# Shaping a minibinder against a PqqD family protein

The target was a PqqD family protein from Polynucleobacter, possibly a single domain of it. Its binding site combined a patch of strands with a short helix and the surrounding loops.

Target sequence: MSNYYEINSPHVISESLGGETVIINLQTGTYHNLNGNSSRVWQALTRPVDLDTLVDAVRCAPPVQERPDLQRALAFFLESLLAQELVRIAIKPEQVESLDVIDLSSLELICESYTDMQDLLGLDPIHEVDPQAGWPNKIQTPPA

Starting binder, 73 residues: SRFNIFVRVLKLHGKDMEILSRRSFLDENGDWRMILTVRLGGFIYTMDFTLKDGLPSPIGYDADGREIFRQDN

Computed backbone of the complex, before any changes:
């Protein structure tokens, strides 16, 4: 008997672009960024999935990873997401579906988490951000 | 970068943001900084970013210039 995991909708919203994912937890007022590998695993959690199904779907870049190592990396990542309330334990689906292949470049599954804007992110969503404003002077690039 | 993540997060959150000013400079200690002033939901926020190891230290002000919010690291 294994746990099934899914994104903690509607309390958690996310957007994937350019191989990275940003996440907002509207209940905790935290925001997060997933690197490319983590982002690909995250996208599989749009429906309930268990660890074995994730492990079966992952194809990692050479060298070939042993299944127990892959299982440990994915389990650790899922538990960190669960601890931050980004995913939840789901009801086991009546029909377990296989996933499309998840290509990973490594077993480095990173979630960066930030709490520094909790007051701002606790406000109700209203509109897209208007990018028009700015100073006439452009930002100078920092010294290399 | 941290700033780019933050901008994407604001867009995702659906905040109606108007950027009033953006200033980047080397401060007197040689640290690279960016100060961003925005209007969100009727309030003006000033956000101060350091590019090295720094976290944003945003300060929000109302229309009268009174501080209404401060997030400390």

The binder's helix lay across target Val22, Ile24 and Tyr31, while its fourth and fifth strands met target Asp116 and Met117. All structures and binding outcomes here were computed, not measured. Each step mutated the parent, the best binder so far, and only an improvement replaced it.

## The helix and its surroundings

In step 1, p.Met17Val was predicted to loosen binding. Binder Met17, in a loop, had no steady target contact, and the valine variant could not be placed confidently. The contacts did not explain the loss.

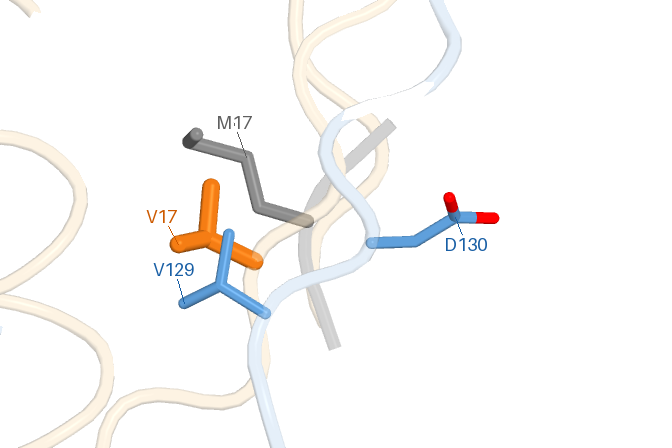
The p.Met17Val variant on the parent's pose near target Val129 and Asp130, with the old side chain gray, the new one orange and target residues blue. These views use one predicted model apiece and draw its polar contacts as dashes; only those that persist from model to model count as bonds in the text.

Step 2's variant, p.Phe6Trp + p.Met47Glu, was expected to bind far less tightly than the parent. Binder Phe6 had rested on target Met117, and binder Met47 had grazed target Leu120. No reliable pose remained. Extra bulk or a charge beside this nonpolar surface could have been responsible.

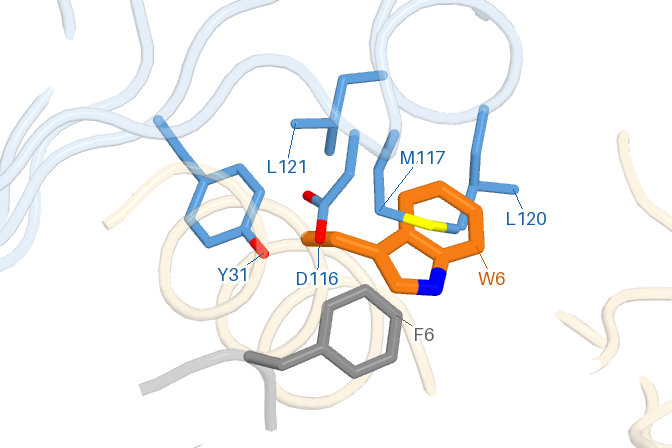
The p.Phe6Trp mutation on the parent's pose, near target Tyr31, Met117 and Leu120.

With p.His13Val + p.Trp32Pro in step 3, the modelled grip became far looser. Binder His13 had nestled among target Ile24, Leu121, Leu123 and Pro125, hydrogen bonding to the backbone of those leucines, while binder Trp32 had no lasting contact. The variant lacked a trustworthy pose, perhaps because valine's side chain cannot form such bonds.

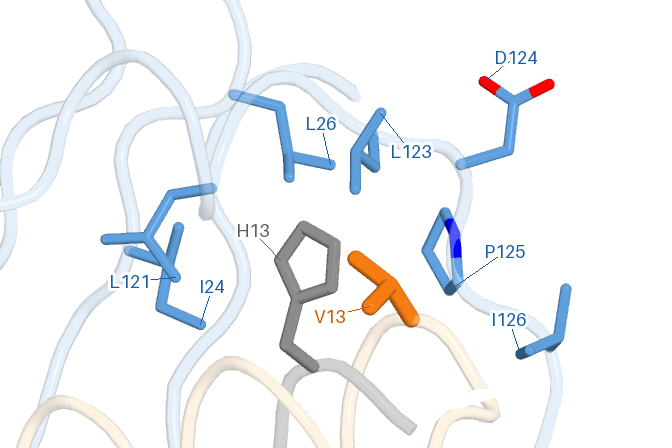
The p.His13Val mutation on the parent's pose, near target Ile24, Leu121 and Leu123.

In step 4, p.Arg2Phe was predicted to loosen binding greatly. Binder Arg2 had lain against target Tyr114 and formed a salt bridge with target Asp116. Phenylalanine cannot pair with that negative charge, a likely reason why no convincing pose emerged.

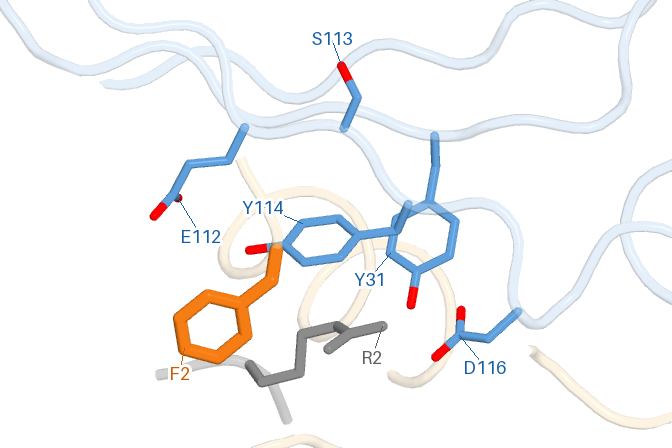
The p.Arg2Phe variant on the parent's pose, near target Tyr114 and Asp116.

## The strands and loops

Step 5's variant, p.Pro56Ile, was expected to bind far more tightly and became the parent. Binder Pro56, in the fourth strand, had simply leaned on target Asp116, whereas isoleucine hydrogen bonded to it through the binder's backbone. Proline lacks an amide hydrogen, so supplying one plausibly helped. The pose also shifted, and binder Phe6 gained contact with target Tyr31.

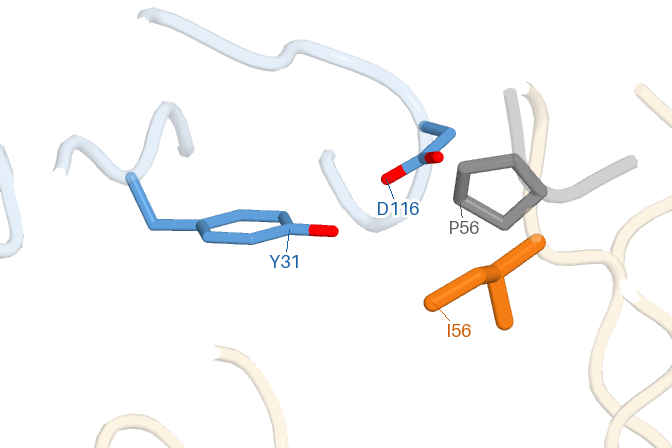
The p.Pro56Ile mutation with target Tyr31 and Asp116.

Once p.Trp32Pro was made in step 6, the modelled grip stayed about the same, and the parent was kept. Neither residue engaged the target steadily, although binder Leu55 now met target Asp116. This tolerance, albeit in a newer parent, pointed to the loss of binder His13 as the trouble in step 3.

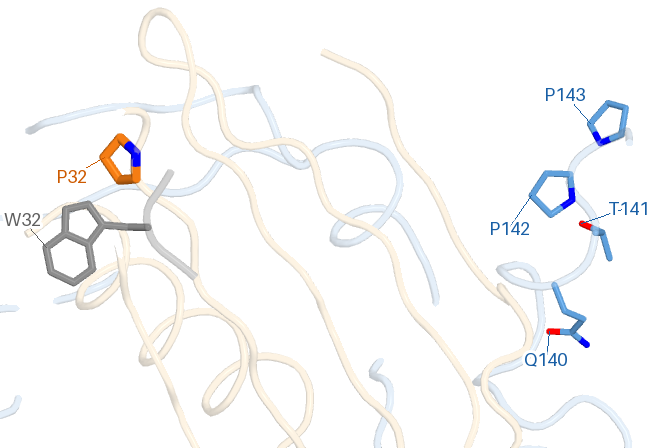
The p.Trp32Pro mutation with target Gln140 through Pro143.

In step 7, p.Gly54Asn + p.Phe69Lys was predicted to weaken binding greatly. Binder Phe69 had covered target Asp119 and Leu120, and binder Gly54 had brushed target Asp116. Neither replacement held a contact. The pose moved, separating binder Arg2 and Phe6 from target Tyr31, and binder Tyr45 from target Trp135. Losing the aromatic ring was a plausible cause, though it was not tested alone.

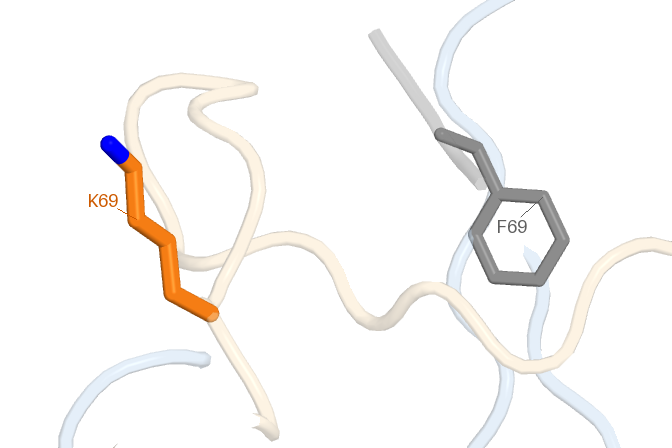
The p.Phe69Lys mutation, with the parent laid onto the new pose and no target residue close enough to draw.

Step 8's variant, p.Asp16Leu, was expected to bind less tightly. Binder Asp16 had no steady partner, and leucine only skimmed target Val129. A nonpolar side chain may have been poorly buried in this loop, but the contacts offered no clear explanation.

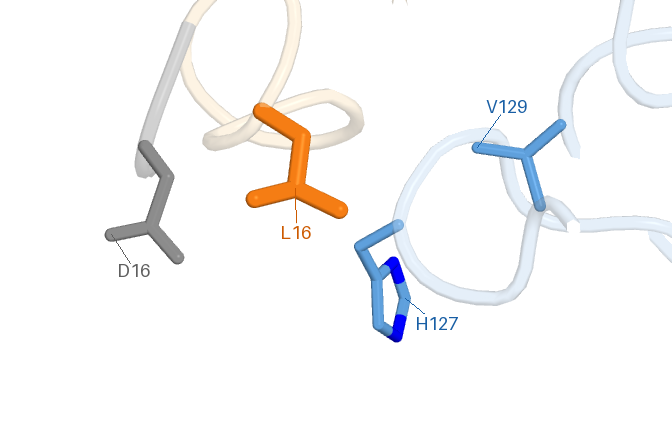
The p.Asp16Leu mutation with target His127 and Val129.

With p.Arg2Glu + p.Asp16Ser + p.Leu40Phe + p.Gly54Asp in step 9, the modelled grip was far looser and the pose uncertain. Binder Arg2 had engaged target Tyr31, Tyr114 and Asp116, and binder Leu40 had met target Ile126 and Trp135; the other positions made little or no contact. New acids at binder positions 2 and 54 may have repelled target Asp116.

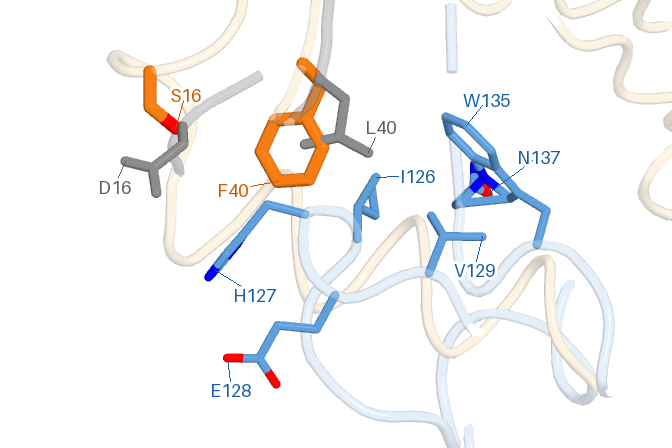
The p.Asp16Ser + p.Leu40Phe mutations on the parent's pose, near target Ile126, His127 and Trp135.

## The helix face and the sheet beside it

In step 10, p.Arg8Tyr was predicted to loosen binding sharply. Binder Arg8 had hydrogen bonded to the backbone of target Glu15 and lain against target Val22. Tyrosine yielded no dependable pose, possibly because its rigid ring could not reproduce arginine's flexible reach.

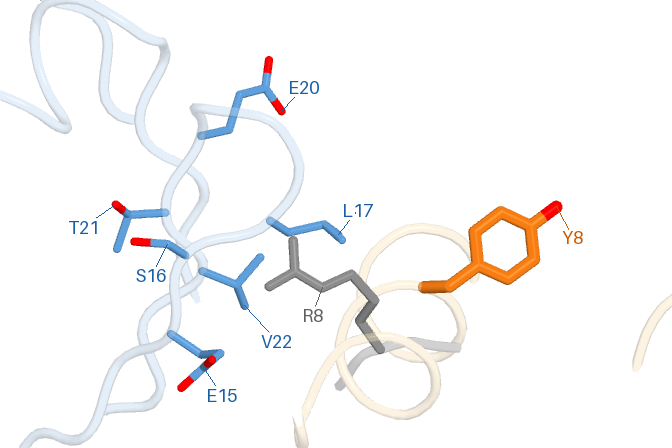
The p.Arg8Tyr mutation with target Glu15, Leu17 and Val22.

Step 11's variant, p.Leu10Tyr + p.His13Phe + p.Ile56Leu + p.Ile68Val, was expected to bind far less tightly. In the parent, these positions had respectively grazed target Leu120, bonded to the backbone of target Leu123, bonded to target Asp116 and rested on target Trp135. The variant's placement was unreliable. Phenylalanine lacks histidine's hydrogen bonding groups, but any of the mutations could have contributed.

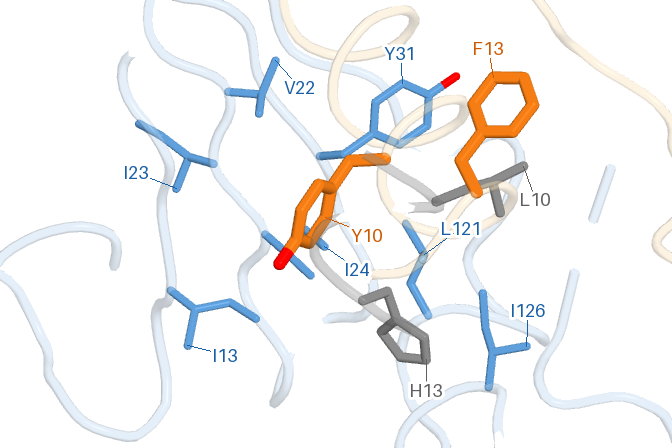
The p.Leu10Tyr + p.His13Phe mutations on the parent's pose, near target Ile24, Tyr31 and Leu121.

After p.Ser21Gln + p.Arg22Asn + p.Arg23Gln + p.Tyr45Ile in step 12, the computed grip was far weaker. Binder positions 21 to 23 had no steady target contact before or after. Binder Tyr45 had pressed against target Trp135, which isoleucine scarcely reached, and the pose shifted. Lost aromatic packing was one possible cause, and an indirect effect of the first strand another.

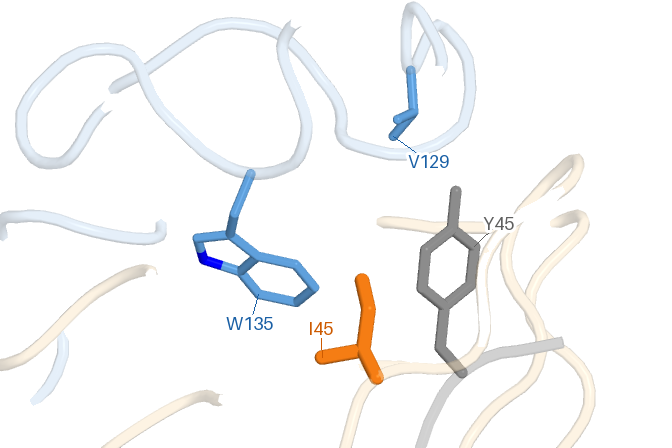
The p.Tyr45Ile mutation with target Val129 and Trp135.

In step 13, p.Val9Tyr was predicted to make binding far looser. Binder Val9 had sat among target Val22, Ile24, Tyr31 and Leu121. That hydrophobic pocket probably had no room for tyrosine, which produced no credible pose.

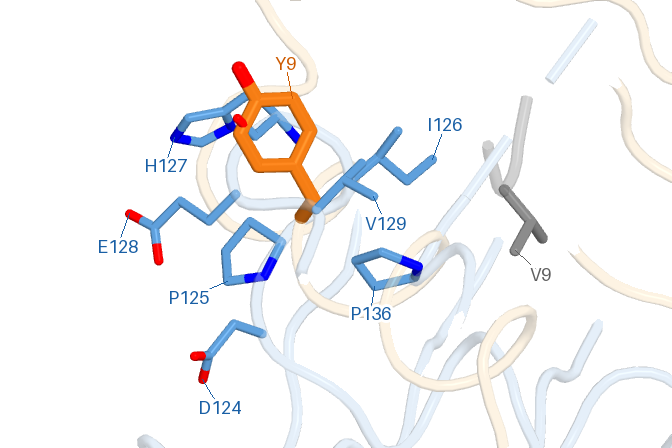
The p.Val9Tyr variant on the parent's pose, with target Asp124 through Val129 and Pro136.

Step 14's variant, p.Ile5Thr + p.Met47Val, was expected to bind less tightly. Binder position 5 still met target Tyr31 and Asn33, and position 47 still met target Trp135. These unchanged partners left the loss unexplained, though both replacements offered less nonpolar surface to bury.

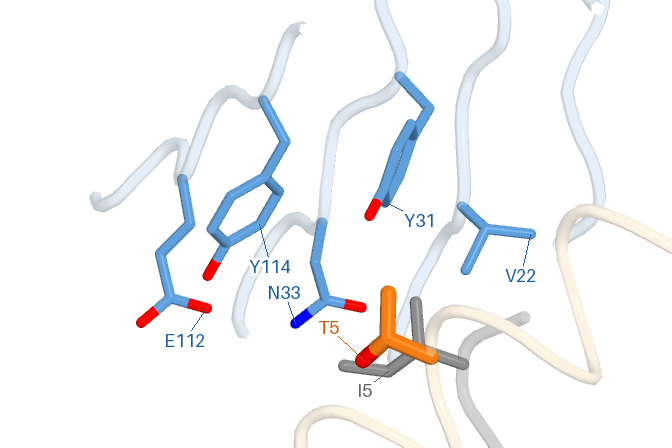
The p.Ile5Thr mutation with target Val22, Tyr31 and Asn33.

Once p.Leu40Tyr was made in step 15, the modelled grip roughly matched the parent's, and the mutation was not carried forward. Binder position 40 kept target Trp135 while trading target Ile126 for Val129, suggesting room for either side chain.

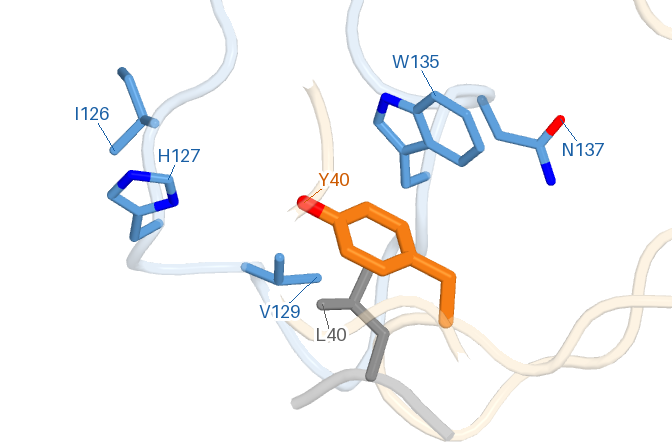
The p.Leu40Tyr mutation with target Ile126, Val129 and Trp135.

## Along the helix and into the adjoining loop

In step 16, p.Phe6Leu + p.Leu12Met was predicted to tighten binding greatly, and this variant became the parent. Binder Leu6 kept target Met117 but gave up Tyr31, while binder Met12 added target Val22 to its contacts with Ile13, Ser14, Glu15 and Ile24. Elsewhere, binder Arg8 gained a salt bridge with target Glu15, binder Ile56 settled against target Asp116, and binder His13 left target Ile24. This step alone could not apportion the credit.

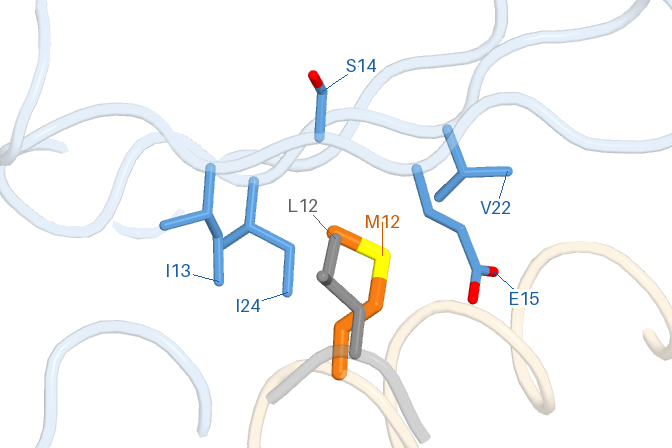
The p.Leu12Met mutation with target Ile13, Glu15, Val22 and Ile24.

Taken alone, step 17's p.Met12Leu was expected to bind about as tightly as the parent, which was retained. Binder position 12 lost target Val22, binder Arg8 exchanged its salt bridge for a hydrogen bond to the backbone of target Glu20, and binder His13 regained target Ile24. Because this reversal left the predicted gain intact, it singled out p.Phe6Leu as the main contributor in step 16. A smaller side chain may have fitted better beside target Met117.

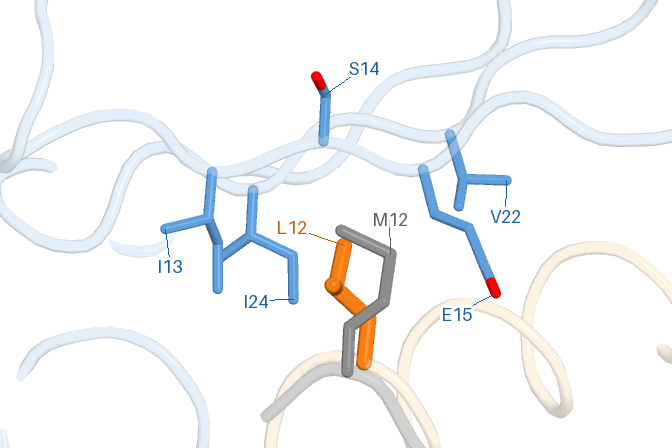
The p.Met12Leu mutation with target Ile13, Glu15, Val22 and Ile24.

With p.Leu6Val + p.Met12Leu + p.Gly14Phe + p.Gly60Val in step 18, the modelled grip tightened, and all four mutations passed into the parent. Binder Val6 still met target Met117, and binder Leu12 again let go of target Val22. Where binder Gly14 had only brushed target Ile126, phenylalanine lay against target Leu123 and Pro125. Binder Val60 reached target Trp135, which glycine had not.

Binder Val9, Leu10 and His13 also picked up target Met117, Leu120 and Ile24, respectively, while binder Arg2, Arg8 and Phe49 lost the hydrogen bond to target Tyr31, the salt bridge to Glu15 and the contact with Met117. Filling space beside the former glycines plausibly helped, but neither mutation was isolated.

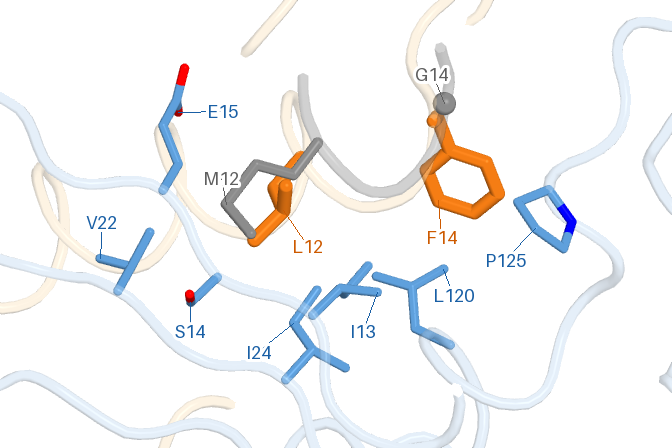
The p.Met12Leu + p.Gly14Phe mutations with target Ile13, Ile24, Leu120 and Pro125.

In step 19, p.Arg8Asn + p.His13Tyr + p.Ile56Tyr + p.Phe69Leu was predicted to loosen binding. Binder Asn8 lacked the bond to the backbone of target Glu15, whereas binder Tyr13 preserved histidine's hydrogen bonds and added target Leu26. Binder Tyr56 kept its backbone bond but left target Met117, and binder Leu69 no longer reached target Leu120 or Trp135. Other contacts came and went; target Trp135, for example, gained binder Phe14 and lost binder Val60. The losses apparently outweighed the gains, with no single mutation clearly to blame.

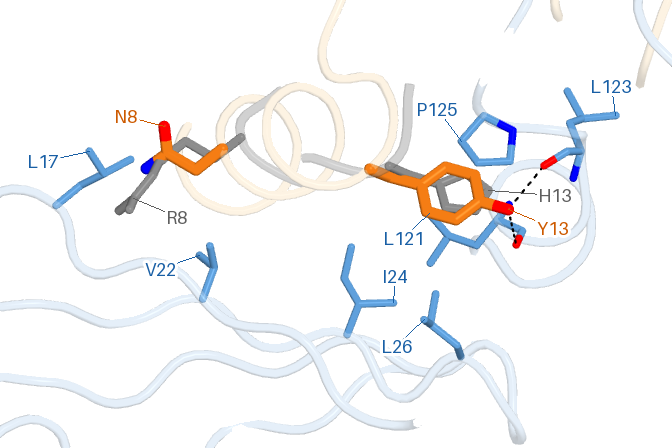
The p.Arg8Asn + p.His13Tyr mutations with target Leu17, Val22, Leu26 and Leu123.

## The whole interface

The best design came from step 18 and was predicted to bind far more tightly than the start. It carried p.Phe6Val + p.Gly14Phe + p.Pro56Ile + p.Gly60Val, and its interface was modelled with confidence.

Final binder: SRFNIVVRVLKLHFKDMEILSRRSFLDENGDWRMILTVRLGGFIYTMDFTLKDGLISPIVYDADGREIFRQDN

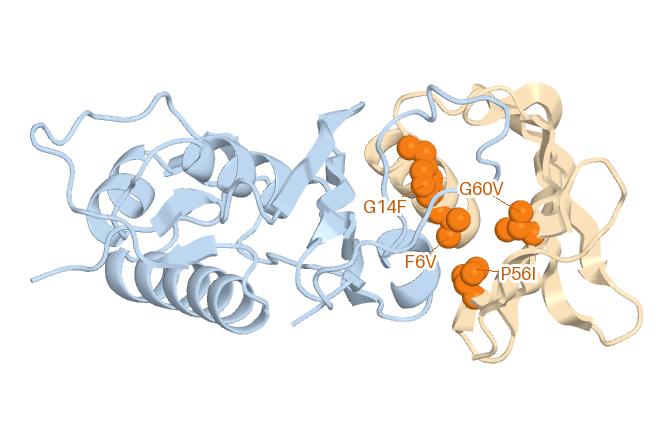
The final complex, with the target pale blue, the binder pale orange and side chains that differ from the start as orange spheres.

The predictions favored a binder helix with a compact hydrophobic face: isoleucine at position 5, leucine or valine at 6, valine at 9, and leucine or methionine at 12. Polar anchors framed that face, with binder Arg2 pairing with target Asp116, and binder Arg8 and His13 hydrogen bonding to the target's backbone.

Beyond the helix, they favored isoleucine at binder position 56, with its backbone free to bond to target Asp116, and phenylalanines at 14 and 69 against the target's short helix and following loop. Nonpolar or aromatic side chains at binder positions 40, 45, 47, 60 and 68 surrounded target Trp135. The predictions argued against aromatic replacements at binder positions 2, 8 and 9, proline at 56, leucine at 16 and valine at 17. Less certainly, since the evidence came from combined mutations, they disfavored removing hydrogen bonding at position 13, placing acids near target Asp116, and putting charges at the nonpolar contacts of binder positions 47 and 69.